Scientist: The target is a response regulator receiver domain-containing protein from the Chryseobacterium group.

Its sequence is: MKTIFILEDEDSIRDLLNVLFSIEGYKILEVSTVSDFNRLHGTVDVDLYILDVLLPDGSGIDVCNNLKKNGCSETPILMMSAHAKTIEIDKMCDPNAFISKPFDIDDLLASVRNLIGPA

The starting nanobody is: EVQLVESGGGVVQPGGSLRLSCAASGFTLGEKSMSWVRQAPGKGPEWVSSIIGRPDFTLYADSVKGRFTISRDNSKNTLYLQMNSLRPEDTALYYCARDFFSPHSAQFGVSSQGTLVTVSS

This is the structural model for those sequences.
Amino acid sequence: MKTIFILEDEDSIRDLLNVLFSIEGYKILEVSTVSDFNRLHGTVDVDLYILDVLLPDGSGIDVCNNLKKNGCSETPILMMSAHAKTIEIDKMCDPNAFISKPFDIDDLLASVRNLIGPA
Amino acid sequence: EVQLVESGGGVVQPGGSLRLSCAASGFTLGEKSMSWVRQAPGKGPEWVSSIIGRPDFTLYADSVKGRFTISRDNSKNTLYLQMNSLRPEDTALYYCARDFFSPHSAQFGVSSQGTLVTVSS
């Protein structure tokens, strides 16, 4: 069973993603803060990280960089951003994919399937 | 030009029912995943329900599961939300959306005004 770890502080988006990916057959681990991400990271094997750029206590860009440094470079990272320009994100971390908010649900599903395949 | 026009809102008592409609033009509604989102006064947007894929596959927020039903009639290019067992906390302006929007984005479905649902005794 493939596990998606989601770091997203917006309740509406987190609720949608949880229901969407659970029905697709993925196991979901979700948190709304960088602190909670750091507390839970490393306690389970993760097949995909989905990271929002803006969090109440930090930046998903920093999380992305830490994952790439610490030997998690094989695990795909999908970044989501409403306000950061793509060029700024590319300069600050190297995600495997990027989705702009607002997003098309079909495009999001396609990106996840391209990165890790079906559940 | 893409347009989404919501209708069917109104004032109902708790326990009542309403059916919302969202008429789409400028694109084929049946080819896209579609969502209902609501926004209560002074609060951020809340995802309510989505209809995805072919054949239609429906998703619901926990707060509305079992009470609301999303559907569409592709021959009329129209999305529906049947709302039963309405509660005061369902009071909100309801929008349909082709793209799932962010509170930080001005991009709703183009020309969308929403339809107001008020549940009060």

Colleague: All the structures and outcomes here are predictions rather than measurements, and real binding may differ.

Scientist: Numbering each chain sequentially, the first step is S50I in the binder. What happens?

Colleague: Ser50 lightly touches the target's Leu16 and Ile105. Isoleucine is predicted to weaken binding greatly, so the starting design remains the current lead. The variant has no reliable placement on the target, which may mean there is too little room for a branched side chain.

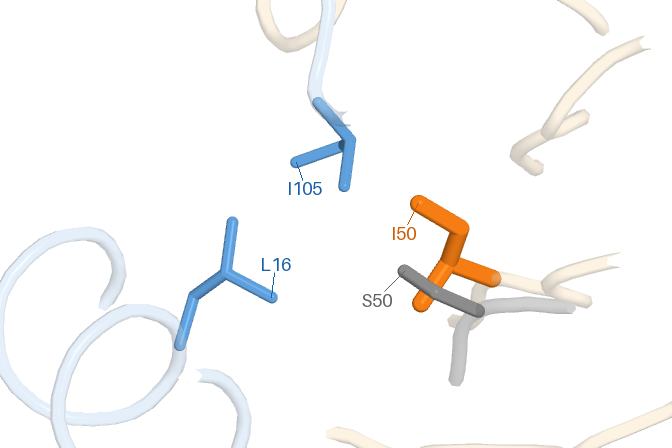
S50I near target Leu16 and Ile105, with the old side chain gray, the new one orange and target residues blue. Only one of the repeated predictions is pictured each time, with dashes for its possible hydrogen bonds; the text follows the consensus of the predictions, so the two can differ.

Scientist: What about F101G?

Colleague: The binder's Phe101 only grazes the target's Pro102. With glycine, the modelled interface improves greatly, and this becomes the current lead. Gly101 makes light contact with target Glu10, Ile13, Lys101 and Pro102, while the binder's Pro103 stops resting against Glu10. The ring probably contributes little, and removing it may let the loop settle against the target.

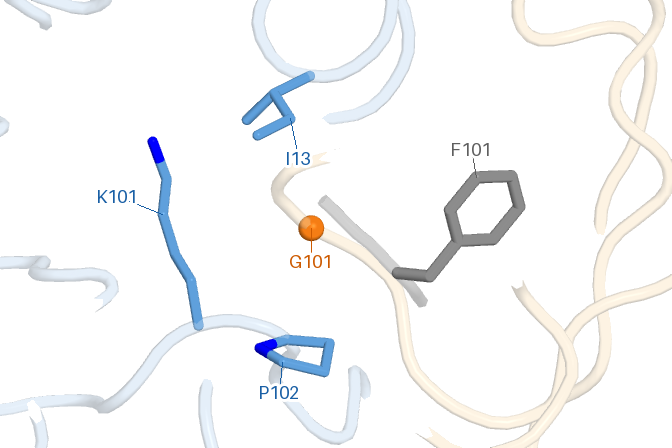
F101G beside target Ile13, Lys101 and Pro102.

Scientist: How does S33H fare on that background?

Colleague: Ser33 sits against the target's Ile105 and hydrogen bonds to its Asp106 through both backbone and side chain. Histidine is predicted to destabilize the complex severely and is dropped. No dependable binding arrangement emerges, perhaps because the ring cannot fit where the small hydroxyl does.

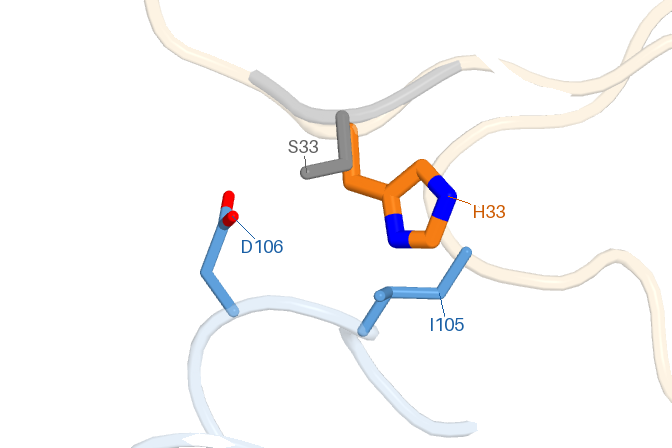
S33H laid onto the earlier design's pose, with target Ile105 and Asp106.

Scientist: And S33N?

Colleague: This replaces the same serine, next to target Ile105 and Asp106. The variant is expected to be a much weaker binder, so serine stays. Its position on the target is uncertain. Asparagine can form hydrogen bonds too, which suggests that polarity is not enough without serine's size and geometry.

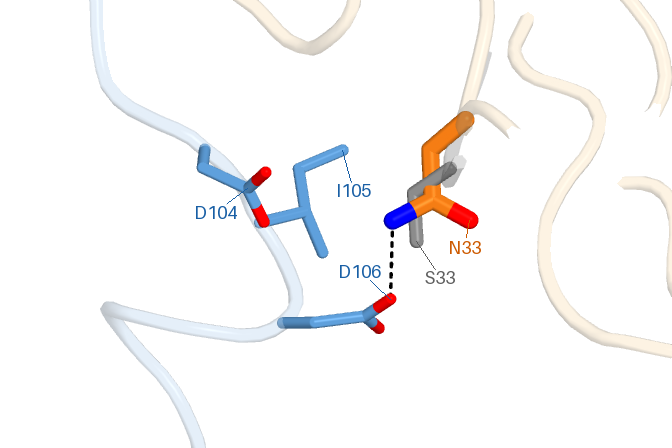
S33N with target Asp104, Ile105 and Asp106.

Scientist: What does F100V do?

Colleague: The binder's Phe100 nestles among target Ser12, Ile13, Leu16 and Phe103, and its backbone hydrogen bonds to that of Phe103. Valine is computed to be unfavorable and is not kept. It retains the backbone bond and the contacts with Leu16 and Phe103 but no longer reaches Ser12 or Ile13. The binder's Trp47 also trades its packing against Ser12 for a backbone hydrogen bond. Valine probably leaves this largely hydrophobic patch underfilled.

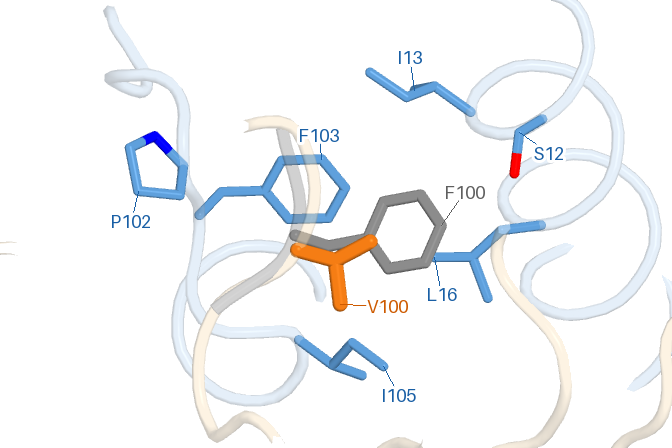
F100V among target Ser12, Ile13, Leu16, Pro102, Phe103 and Ile105.

Scientist: The next step is L59M. How does it compare?

Colleague: Leu59 lies against Val19, Leu20 and Ile23 on a target helix. Predicted binding is about the same, and the current lead keeps leucine. Methionine meets the same residues, so either flexible hydrophobic side chain seems to suit this surface.

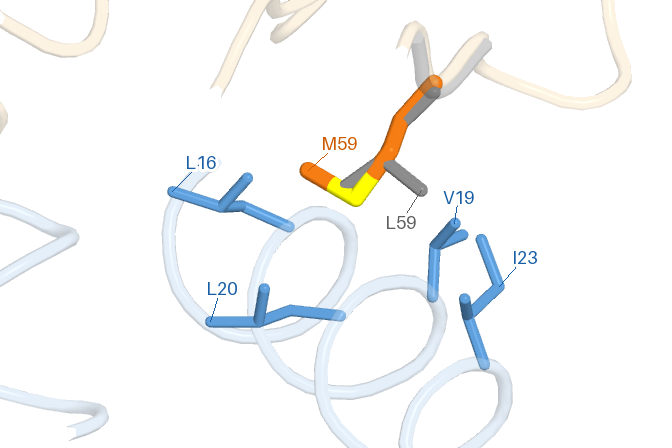
L59M beside target Leu16, Val19, Leu20 and Ile23.

Scientist: What comes of S102L?

Colleague: The binder's Ser102 just brushes the target's Glu10. The mutation is computed to be roughly neutral and is not carried forward. Leucine rests against target Lys101 and Pro102, while the binder's Asp99 loses its packing with target Phe103. The gain and the loss may offset each other.

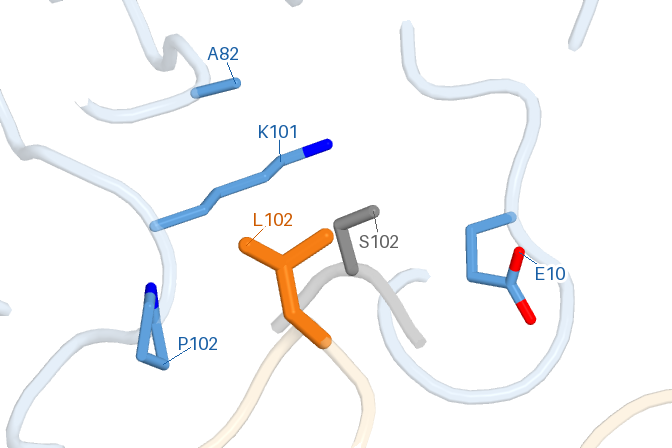
S102L with target Glu10, Ala82, Lys101 and Pro102.

Scientist: What happens with S33T?

Colleague: Ser33 again starts out against target Ile105 and bonded to Asp106. Threonine is predicted to weaken binding sharply, and the current lead stands. The variant cannot be placed with confidence. Since threonine keeps the hydroxyl and adds only a methyl group, the space here appears very tight.

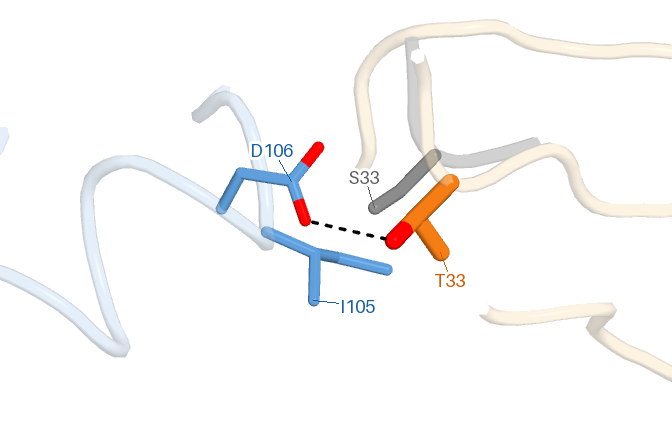
S33T next to target Ile105 and Asp106.

Scientist: And P103G?

Colleague: In the current lead, the binder's Pro103 has no consistent contact with the target. The modelled interface is about as good with glycine, so proline remains. Gly103 only skims target Glu10, suggesting that this position contributes little either way.

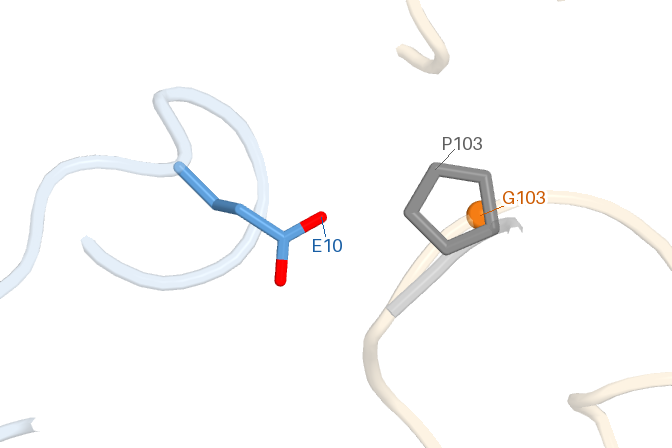
P103G near target Glu10.

Scientist: How does S33F turn out?

Colleague: The serine being replaced touches target Ile105 and hydrogen bonds to Asp106. Phenylalanine is computed to be highly unfavorable and is discarded. There is no trustworthy complex to inspect, but a bulky ring without a hydroxyl would plausibly crowd the site and forfeit the side-chain bond.

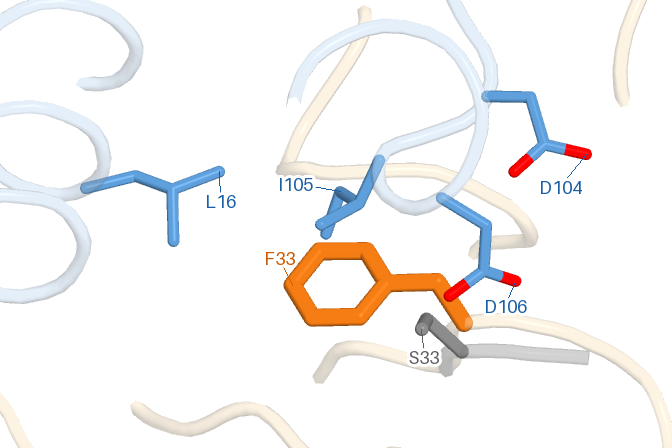
S33F laid onto the earlier design's pose, with target Leu16, Asp104, Ile105 and Asp106.

Scientist: What is the effect of S105G?

Colleague: The binder's Ser105 has a glancing contact with target Pro102. The variant is expected to bind about as well as the current lead, which is retained. Glycine makes no lasting contact, and the binder's Asp99 no longer leans on target Phe103. Neither loss seems to matter much.

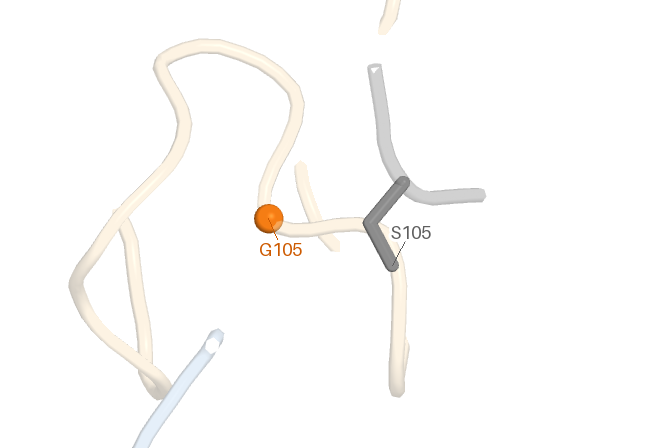
S105G, with the old binder laid onto the new pose and no target residue close enough to draw.

Scientist: What about F100W?

Colleague: The binder's Phe100 contacts target Ser12, Ile13, Leu16 and Phe103, with the backbone bond to Phe103. With tryptophan, the modelled interface deteriorates badly, so phenylalanine stays. The new residue loses Ile13 and reaches target Ile105, keeping the rest. That exchange alone hardly explains so large an effect. Taken with valine, it suggests a site matched to phenylalanine's size and shape.

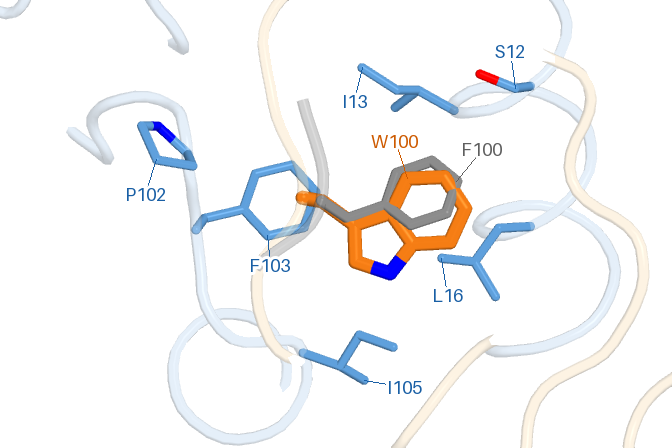
F100W among target Ser12, Ile13, Leu16, Pro102, Phe103 and Ile105.

Scientist: And S33Y?

Colleague: Ser33 still has its contact with target Ile105 and its bonds to Asp106. Tyrosine is predicted to destabilize the complex greatly and is not adopted. The binder finds no well-defined position. Every replacement tried here is larger than serine, so crowding is the simplest inference.

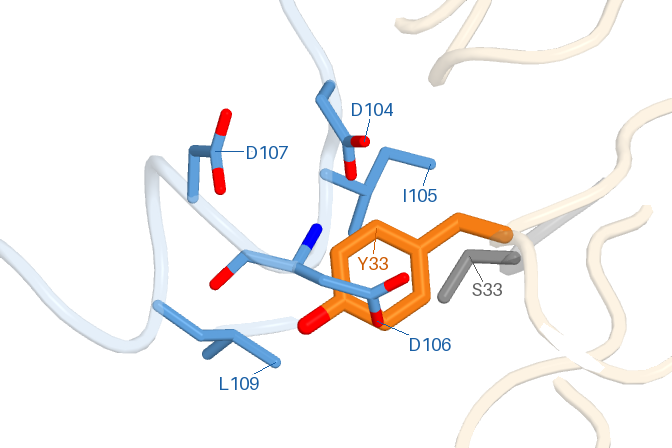
S33Y laid onto the earlier design's pose, with target Asp104, Ile105, Asp106, Asp107 and Leu109.

Scientist: The next mutation is G53S. What does it do?

Colleague: Gly53 makes no regular contact with the target. Serine is predicted to strengthen binding, and it joins F101G in the current lead. Ser53 hydrogen bonds to target Asp106, although the binder's Asp99 loses its packing against target Phe103. The gain probably comes from giving the Asp106 carboxylate another small hydrogen bond donor.

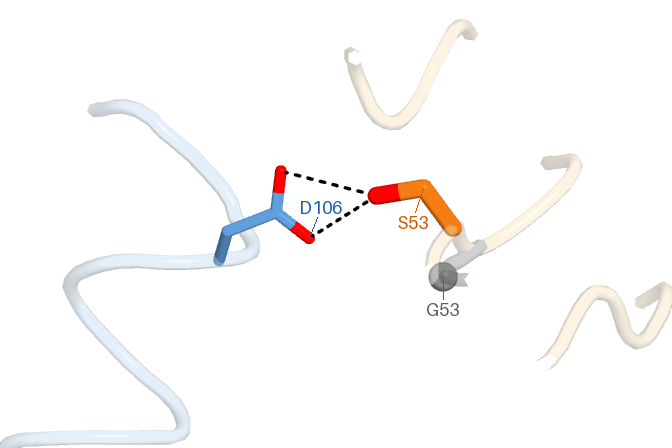
G53S beside target Asp106.

Scientist: How does S102D compare with that design?

Colleague: The binder's Ser102 is in faint contact with target Glu10. Aspartate leaves predicted binding essentially unchanged and is not kept. It grazes target Ala82, Lys101 and Pro102, and the binder's Phe108 comes to rest on Pro102. No salt bridge with Lys101 appears. With leucine also neutral, this looks like a tolerant position at the edge of the interface.

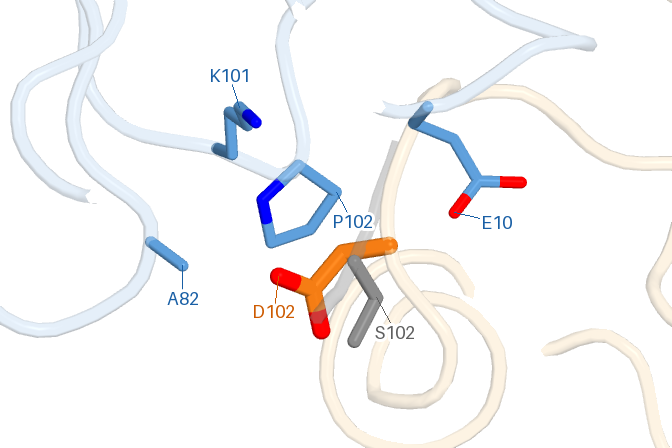
S102D with target Glu10, Ala82, Lys101 and Pro102.

Scientist: What happens with P55I?

Colleague: Pro55 has no persistent contact with the target at this step. The isoleucine variant is expected to be a weaker binder, so proline stays. Isoleucine makes no steady contact either, but the binder's Arg54 now lies near the target's Arg113, bringing positive charges together. Proline may hold the loop in a shape that suits the target.

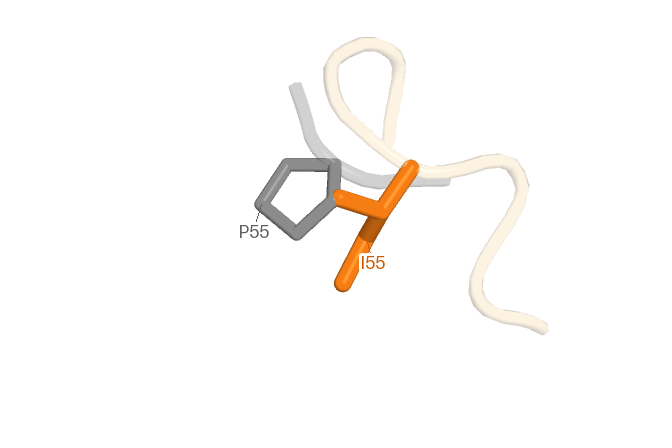
P55I, with no target residue near enough to be shown.

Scientist: And F57A?

Colleague: In the current lead, Phe57 lightly touches target Ile23 and Glu24. Alanine is predicted to stabilize the complex and is carried forward with F101G/G53S. It has no steady target contact itself, but the polar network rearranges. The binder's Ser33 exchanges its bonds to target Asp106 for bonds to Asp104 and the backbone of Ile105. The binder's Ser53 gains a backbone hydrogen bond to Asp106, while its Lys32 loses a salt bridge with Asp104. The benefit is probably indirect, with removal of the ring letting the binder seat differently.

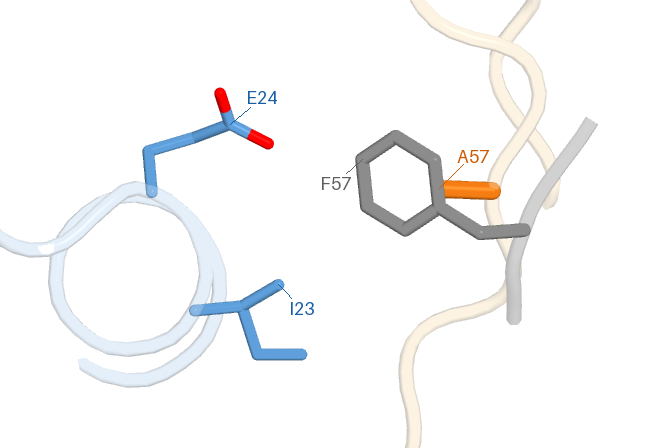
F57A near target Ile23 and Glu24.

Scientist: What does P55V do in that setting?

Colleague: Pro55 now rests against the target's Glu24. The modelled interface deteriorates with valine, and the current lead is unchanged. Val55 only brushes Glu24, and the network reverts: the binder's Ser33 returns to target Asp106, Lys32 regains its salt bridge with target Asp104, and Ser53 loses its backbone bond. As with isoleucine, the likely cost is losing proline's restraint on the loop.

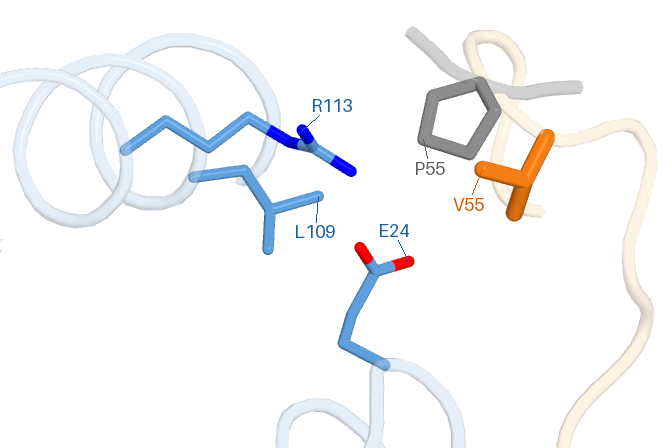
P55V with target Glu24, Leu109 and Arg113.

Scientist: How about I52L?

Colleague: Ile52 sits against the target's Ile105. Leucine is computed to make little difference, so isoleucine is retained. Leu52 contacts target Leu20 instead. The binder's Ser33 switches back to target Asp106 and the Lys32 salt bridge returns, while the binder's Trp47 loses its packing against target Ser12. One hydrophobic contact seems to substitute for another, and the bonding pattern of Ser33 alone apparently does not decide the outcome.

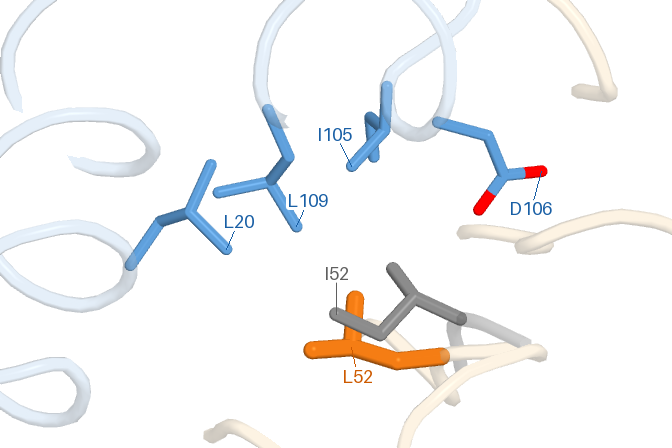
I52L among target Leu20, Ile105, Asp106 and Leu109.

Scientist: Which design comes out best overall?

Colleague: It is F101G/G53S/F57A, which is expected to be a much stronger binder than the starting design and has a confidently predicted interface.

Its sequence is: EVQLVESGGGVVQPGGSLRLSCAASGFTLGEKSMSWVRQAPGKGPEWVSSIISRPDATLYADSVKGRFTISRDNSKNTLYLQMNSLRPEDTALYYCARDFGSPHSAQFGVSSQGTLVTVSS

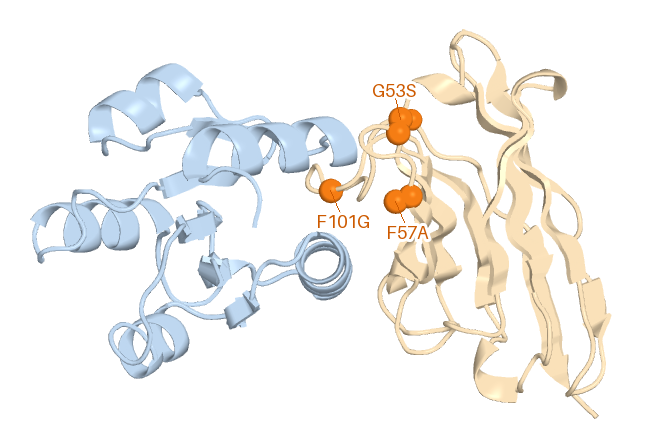
The whole final complex, with the target pale blue, the binder pale orange and the side chains changed by F101G/G53S/F57A as orange spheres.

Scientist: So what does this target want from a binder?

Colleague: The predictions favor well-fitted hydrophobic side chains over its helical surface. The binder's Phe100 meets target Ser12, Ile13, Leu16 and Phe103 and pairs with the Phe103 backbone, and both smaller valine and larger tryptophan fare worse. Trp47, which is never varied, covers target Ser12, Asp15, Leu16 and Val19. Leucine or methionine at binder position 59 suits target Val19 and Leu20, and isoleucine or leucine serves at 52.

Around the target's acidic Asp104 and Asp106, they favor small hydrogen bond donors, namely serine at binder positions 33 and 53. The binder's Arg54 adds a backbone bond to Asp106 and a salt bridge with target Asp107, and proline is preferred at 55, beside target Glu24. At binder positions 57 and 101, alanine and glycine respectively do better than rings that only graze the target, while 102, 103 and 105 tolerate the mutations tried without gaining from them.

The changes to avoid, according to the predictions, are enlarging the binder's Ser33 even to threonine, putting isoleucine in place of Ser50, resizing Phe100, and exchanging Pro55 for a branched hydrophobic residue.